The target is a bacterial OmpA-like domain-containing protein, and the sequence here may cover just one domain of it. Its binding site is made mostly of loops, with a few helical residues alongside.

Target sequence: MNEKETELLDTGKITVRDIKFETAKWNILPESYKVLDEVGTILIQWPELRVEIGGHADARGSDAYNHDLSHKRANSVLEYLTGKFPGISTSQYTAVGYGESQPVAPNTTVEGMAKNRRVEFKVLNTEVLKKEQERRRTLKKGE

Starting minibinder, 77 residues long: QLTDEEKGEKLLLAFMDGEADNDGESLDLVKEFLEKHPSKEGIKKFKKLFKKLVKEYPKSKQQIYKGVIKEIIKSVQ

Modelled complex:
């Protein structure tokens, strides 16, 4: 099982830190298409899921700037995925910018700031995910 | 043409203003600047410049900038 799919099943989300945008913009750089395609391929295997694409920043700059930029970046990711994967649509997927409001590591270190610069694909209906996992495990066993 | 002090100031402001870099590009540029000016006197001047500039930012942000800049300076010594 892919590491990102394992993360999805274990935690209800996929965190990606290697999606690159033009500096201070929201255009996705082509070197990021591979990781986005990997995420899209995993997510379409679970068509019942509702997913939030969350943009996150480190704590430099103003809160308002970071919220706006992260929101635009999350929307660019959603646009990329809906354009690439027919199974991904805005009826189930949304984009939200969180700016610096949701840190996962201290912003006082280089490593912590790097961990905070991320995009999260968060399952909103995790009970559907768990029910589908059980259904597939039961069917595989012939039950 | 910019002096070394003026270049250092621009780099520190770009870092603290958070130009929304993906890979910490502004952090790498600060590190590269310090590596090109490795003398104890150069580092001391850079620290003094940073302490002056960081005061213009909100106190809630100052601790963040101080932590990261201290780490970068340590990494080039």
């Amino acid at each position: 099982m892919n590491e990102k799919e394992t993360e999805l099943l274990d935690t209800g989300k996929i965190t990606v830190r290697d999606i690159k945008f033009e500096t201070a913009k929201w255009n996705i750089l082509p070197e990021s298409y591979k990781v986005l395609d990997e995420v899209g391929t995993i997510l379409i295997q679970w068509p019942e899921l509702r997913v939030e694409i969350g943009g996150h920043a480190d704590a430099r700059g103003s809160d308002a700037y970071n919220h706006d930029l992260s929101h635009k970046r999350a929307n660019s990711v959603l646009e990329y995925l809906t354009g690439k994967f027919p199974g991904i649509s805005t009826s189930q997927y949304t984009a939200v910018g969180y700016g610096e409001s949701q840190p996962v590591a201290p912003n006082t270190t280089v490593e912590g700031m790097a961990k905070n610069r991320r995009v999260e694909f968060k399952v909103l209906n995790t009970e559907v995910l768990k029910k589908e996992q059980e259904r597939r495990r039961t069917l595989k066993k012939g039950e | 043409q910019l002096t070394d002090e003026e270049k250092g100031e621009k780099l520190l402001l770009a870092f603290m203003d958070g130009e929304a870099d993906n890979d910490g590009e502004s952090l790498d540029l600060v590190k590269e600047f310090l590596e090109k000016h490795p003398s104890k006197e150069g580092i001391k001047k850079f620290k003094k410049l940073f302490k002056k500039l960081v005061k213009e930012y909100p106190k809630s942000k100052q601790q963040i900038y101080k932590g990261v800049i201290k780490e970068i300076i340590k990494s080039v010594q």

All structures and outcomes here come from computation, and none has been measured in the lab. In the starting model, the binder meets the target with helix 1, the loop after it, helix 2 and helix 4. Each design makes one or more substitutions in the reference, meaning the best design so far.

Binder I64, in helix 4, rests against target N107. Does the I64->F variant bind more tightly than the reference? No, it is predicted to bind about as tightly, so I64 stays. The ring reaches target A59 and T108 as well as N107, but touching more of the surface brings no clear benefit.

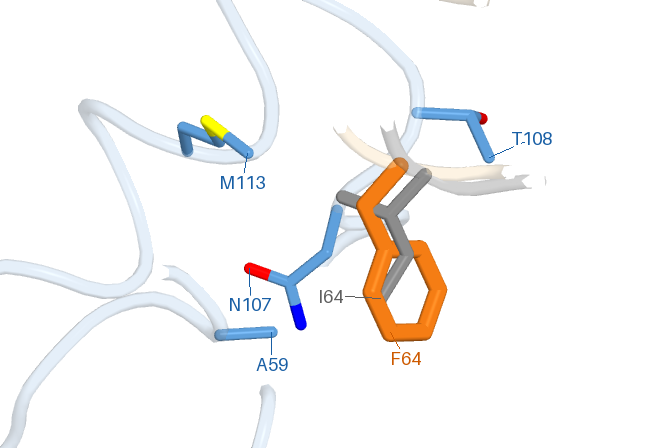
I64->F beside target A59, N107, T108 and M113, with the old side chain in gray, the new one in orange and target residues in blue. The close-ups each come from a single predicted structure, whose polar contacts are dashed; some don't hold up in repeat predictions, and the text doesn't count them.

Binder G67, also in helix 4, only grazes target T108. Is G67->A worth synthesizing for tighter binding? Yes, the prediction suggests it is, and this design becomes the reference. The added methyl group settles against T108. It probably fills a small gap, and alanine also favors a helix more than glycine does.

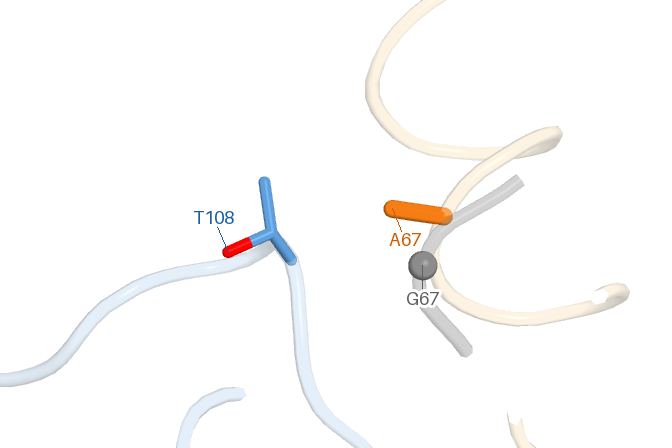
G67->A next to target T108.

Farther along helix 4, binder I72 has only glancing contact with target V110. Does I72->L undermine what the reference already does well? No, predicted binding keeps pace, and the reference is unchanged. Leucine sits against V110, and binder N22 picks up a contact with target F21, but the two similar hydrophobic side chains seem interchangeable here.

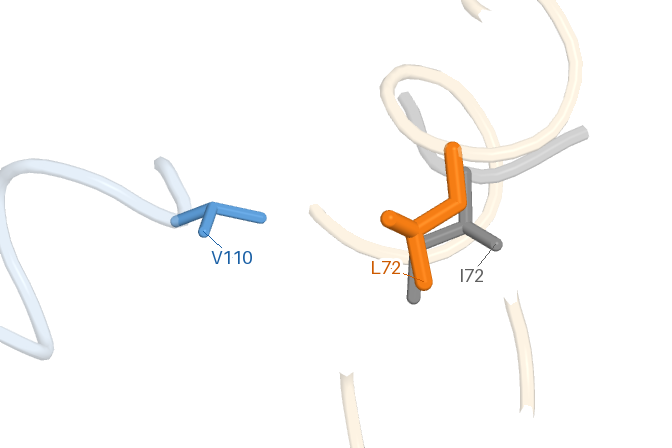
I72->L next to target V110.

Binder F15, in helix 1, lies against target R60 and hydrogen-bonds to it through the backbone, while the backbone of binder loop residue A20 bonds to target R73. Could F15->D/A20->E weaken the interaction? Yes, it is predicted to weaken it greatly, and the design is dropped. The binder no longer has a reliable placement on the target. Losing the aromatic ring may be responsible, but the two substitutions cannot be separated.

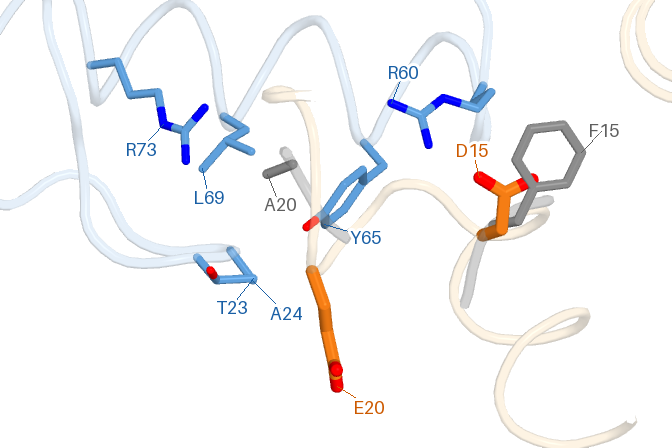
F15->D/A20->E laid onto the earlier design's pose, with target T23, A24, R60, Y65, L69 and R73.

With binder F15 against target R60 and binder A67 against target T108, does F15->E/A67->Y bind more tightly than the reference? No, far less tightly in the prediction, so both residues stay. The model offers no trustworthy binding arrangement. An acid might look like a natural partner for arginine, but it cannot supply phenylalanine's flat surface. Tyrosine may also be too bulky for position 67.

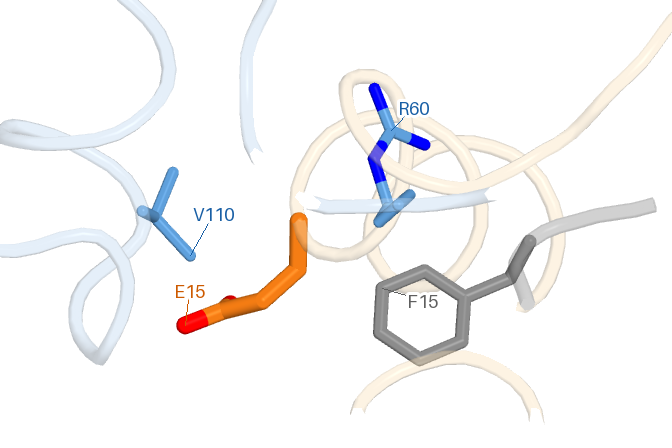
F15->E laid onto the earlier design's pose, near target R60 and V110.

Binder K66 is in helix 4 but makes no lasting contact with the target. Is K66->R worth making for a tighter binder? Probably not, as computed binding looks unchanged, and K66 stays. Arginine keeps the positive charge and likewise finds no steady partner. Binder N22 gains contact with target F21, to no evident effect.

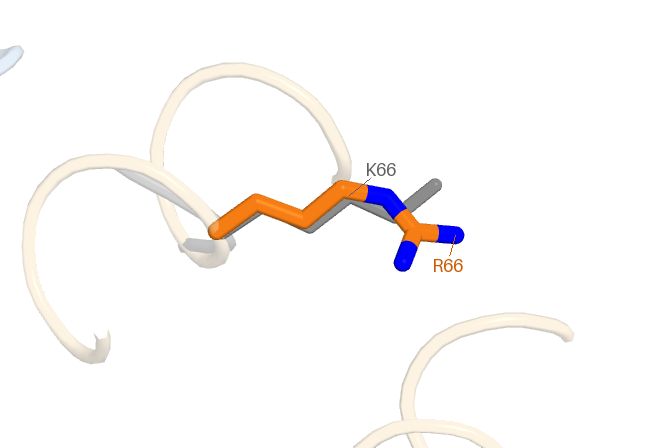
K66->R, with no target residue close enough to draw.

Binder F15 touches target R60, while in helix 4, I64 meets target N107 and V68 nestles among target T108, T109 and M113. Does F15->E/I64->N/V68->S undermine the reference's strengths? Yes, predicted binding suffers badly, and the design is set aside. There is no dependable pose to inspect. Making three hydrophobic residues polar plausibly strips away packing on both helices, though no single substitution can take the blame.

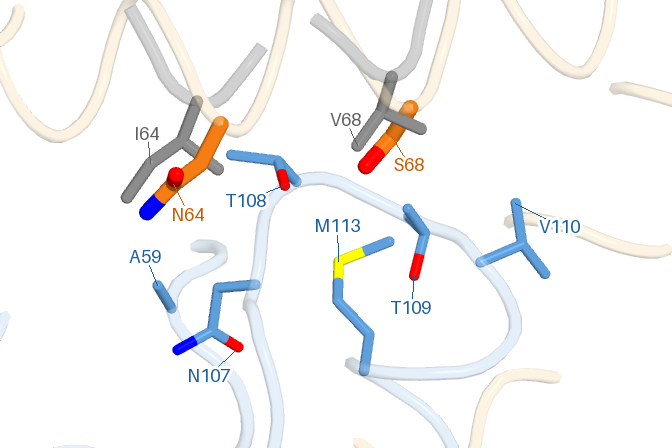
I64->N/V68->S with target A59, N107, T108, T109, V110 and M113.

Binder S39 lies in a loop with no consistent target contact. Could S39->N weaken the interaction? That is unlikely, since modelled binding stays similar, and the reference stands. Asparagine does not engage the target either, which probably explains why this polar swap matters so little.

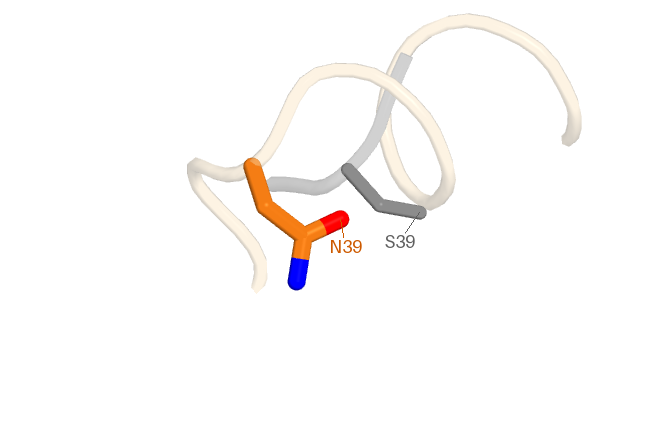
S39->N, with no target residue near enough to show.

In the binder's loop, E19 brushes target A24 and D21 forms a salt bridge with target R60. In helix 2, L27 just reaches target R60 and V110. Does E19->Y/D21->Y/L27->R bind more tightly than the reference? No, it is expected to bind far less tightly and is discarded. Both tyrosines lean on target T23, and the salt bridge is gone. Binder R27 touches V110 but sits close to target R117, so lost attraction and added repulsion may both contribute.

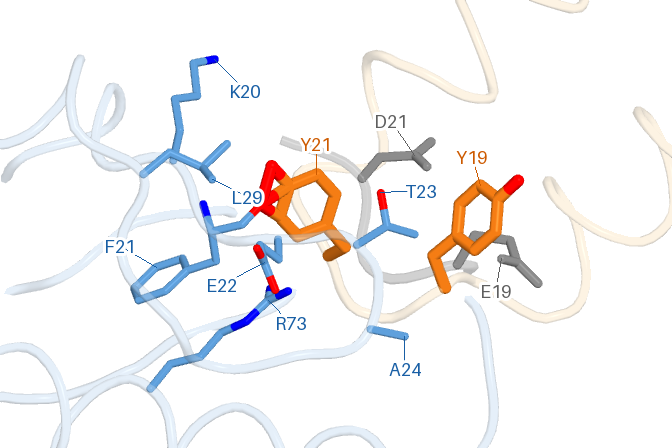
E19->Y/D21->Y among target K20, F21, E22, T23, A24, L29 and R73.

Binder E19 skims target A24, the backbone of binder A20 bonds to target R73, and binder I72 lightly touches target V110. Is E19->Q/A20->G/I72->L worth synthesizing? Yes, tighter binding is predicted, and it becomes the reference. Q19 forms a backbone-to-backbone hydrogen bond with A24, G20 keeps the R73 bond, and L72 rests on V110, although binder D21 now lies near the like charge of target D58. Since I72->L alone changes little, the loop substitutions probably matter more, perhaps because glycine lets the backbone adjust.

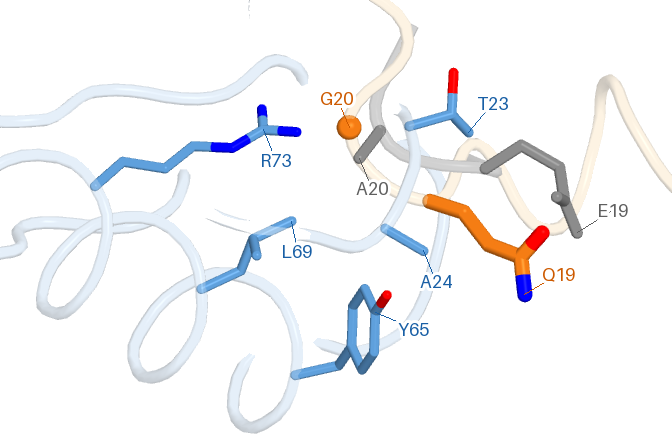
E19->Q/A20->G with target T23, A24, Y65, L69 and R73.

In the same loop, binder N22 touches target K20, hydrogen-bonds to the backbone of target F21, and uses its own backbone to bond to target R117. Binder D23 forms a salt bridge with K20. Does N22->D/D23->N undermine this arrangement's contribution? No, computed binding holds level, and the reference remains. D22 keeps the R117 bond and pairs with target R73, while N23 simply rests on K20. The new salt bridge may offset the lost one and the missing F21 bond.

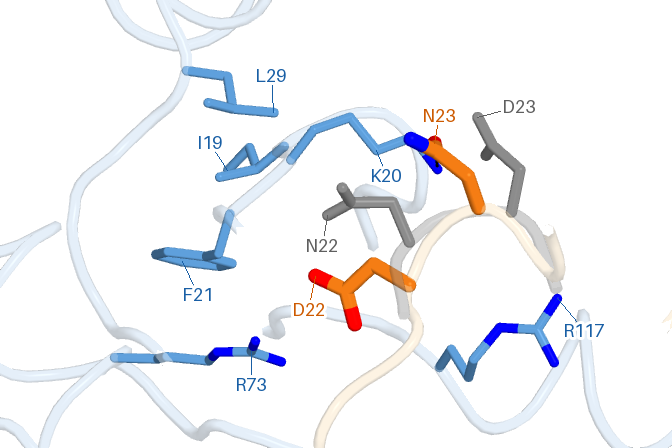
N22->D/D23->N with target I19, K20, F21, L29, R73 and R117.

Back in helix 4, binder A67 sits against target T108. Could A67->D weaken the interaction? Yes, weaker binding is predicted, so alanine stays. Aspartate still touches T108, and the contacts alone do not explain the drop. It may be costly to partly bury a charge there, and aspartate is also a poorer helix former.

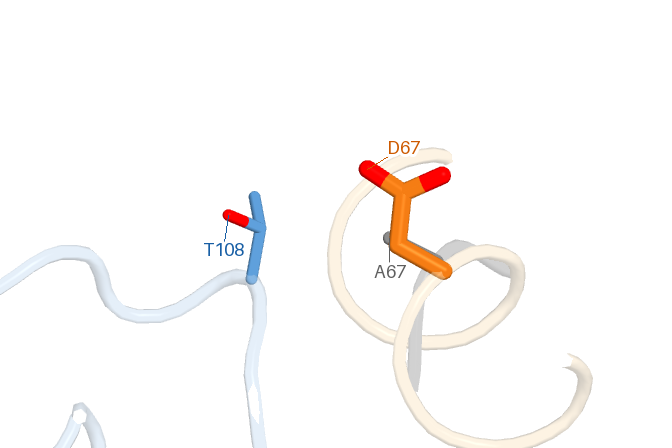
A67->D next to target T108.

Binder M16, in helix 1, shares a backbone-to-backbone hydrogen bond with target G61. Does M16->I bind more tightly than the reference? No, the model has it binding less tightly, and methionine is kept. The G61 bond survives, and the other contacts offer no clear cause. Isoleucine branches close to the backbone and may fit this helix less comfortably.

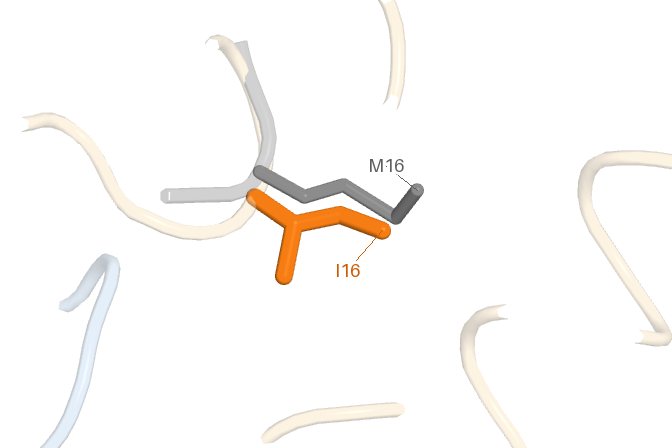
M16->I, with no target residue within drawing range.

Binder K61, in helix 4, forms salt bridges with target D63 and E100 and hydrogen-bonds to the backbone of target A59 and G61. Is K61->E worth making for tighter binding? No, it is predicted to bind far worse, and lysine stays. Glutamate merely touches G61, and the backbone bonds from binder M16 to target G61 and binder Q19 to target A24 vanish too. Putting a negative charge beside two acids probably unsettles the wider interface.

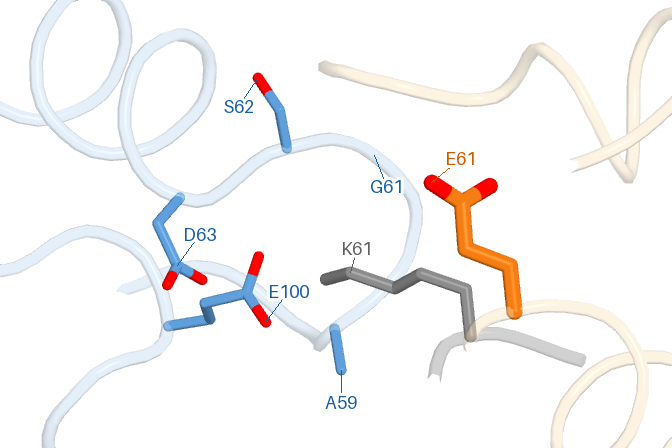
K61->E with target A59, G61, S62, D63 and E100.

Binder N22 links the loop to target K20, F21 and R117, while E71 in helix 4 lies against target V110 and bonds to its backbone. Does N22->S/E71->S undermine what the reference does well? Yes, predicted binding falls, and neither substitution is kept. S22 still bonds to F21 but loses K20 and R117, and S71 has no steady contact. Serine may be too short, though the cost cannot be assigned to either position alone.

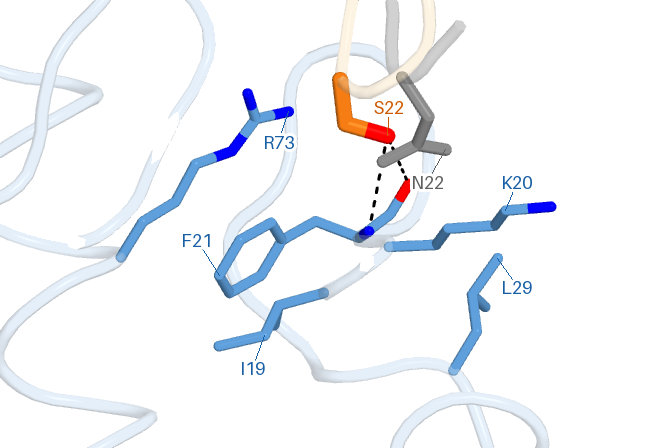
N22->S with target I19, K20, F21, L29 and R73.

In the current reference, binder L27 in helix 2 rests on target V110, and binder V68 meets target T108, T109 and M113. Could L27->E/V68->I weaken the interaction? Probably not, since binding is expected to stay similar, and the reference holds. E27 makes salt bridges with target R60 and R117, and I68 adds V110 to valine's contacts. The cost of pulling charges out of water may cancel the gain, or the substitutions may offset each other.

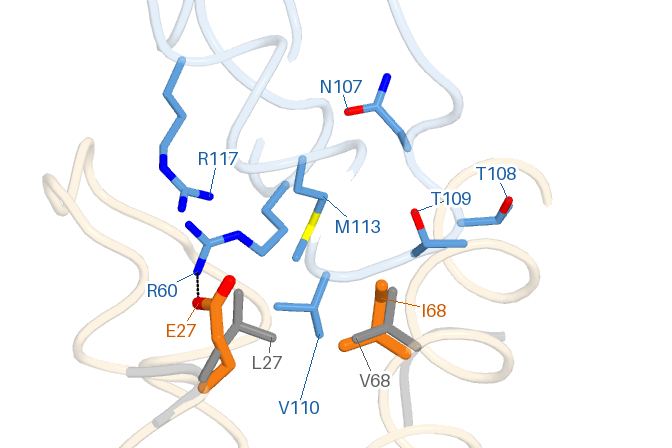
L27->E/V68->I with target R60, N107, T108, T109, V110, M113 and R117.

Binder L27 touches target V110, while its helix 2 neighbor D28 has no stable target contact. Does L27->I/D28->K bind more tightly than the reference? Yes, it is predicted to, and it becomes the new reference. I27 lies against both R60 and V110 of the target, while K28 finds no steady partner. Better packing is a plausible reason, but the charge reversal could also help indirectly.

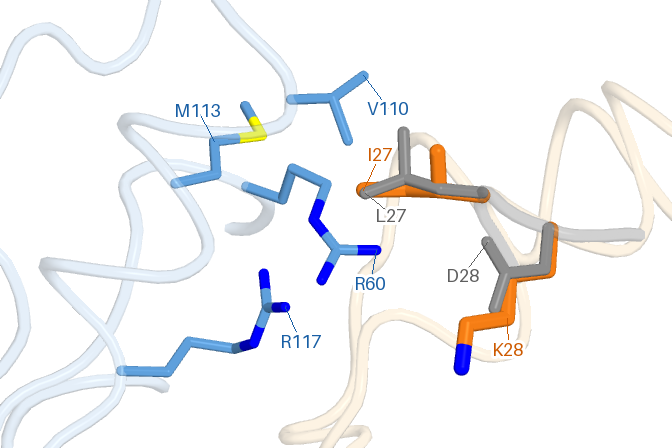
L27->I/D28->K with target R60, V110, M113 and R117.

That design is the best overall. It carries E19->Q/A20->G/L27->I/D28->K/G67->A/I72->L, has a confidently modelled interface, and is predicted to bind far better than the starting design.

Final sequence: QLTDEEKGEKLLLAFMDGQGDNDGESIKLVKEFLEKHPSKEGIKKFKKLFKKLVKEYPKSKQQIYKAVIKELIKSVQ

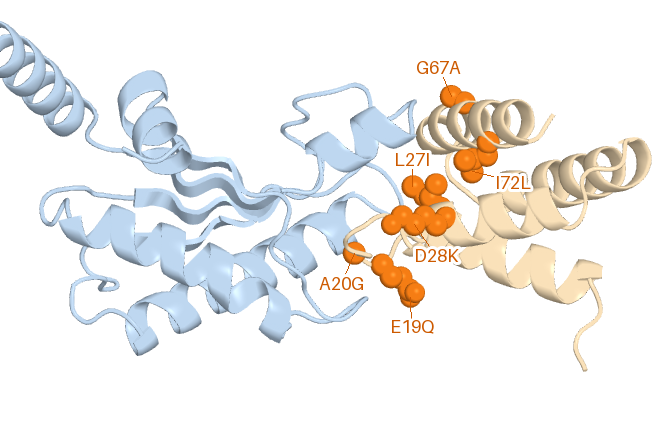
The whole final complex, with the target in pale blue, the binder in pale orange and side chains that differ from the start as orange spheres.

So what does this target want from a binder? The predictions most clearly favor a positive side chain at binder position 61, where lysine meets target D63 and E100. They also favor surrounding target R60, here with binder F15, D21, S26, I27 and Y65. An aromatic ring at 15 and an acid at 21 look worth keeping, although both are only ever replaced alongside other substitutions. At 16, methionine is preferred to isoleucine.

Along helix 4, the models favor nonpolar side chains facing the target stretch from N107 to M113: alanine at 67 and hydrophobic residues at 64 and 68, where extra bulk shows no clear gain. Binder E71 has the length to reach the backbone of target V110. In the binder's loop, the favored combination is Q19 and G20, whose backbones bond to target A24 and R73, with polar residues at 22 and 23 that supply hydrogen bonds and a salt bridge.

The predictions argue against an acid at binder position 61 or 67. With less certainty about the individual positions, they also disfavor an acid at 15, polar residues at 64 and 68, serines at 22 and 71, and loop tyrosines combined with an arginine at 27, near target R117.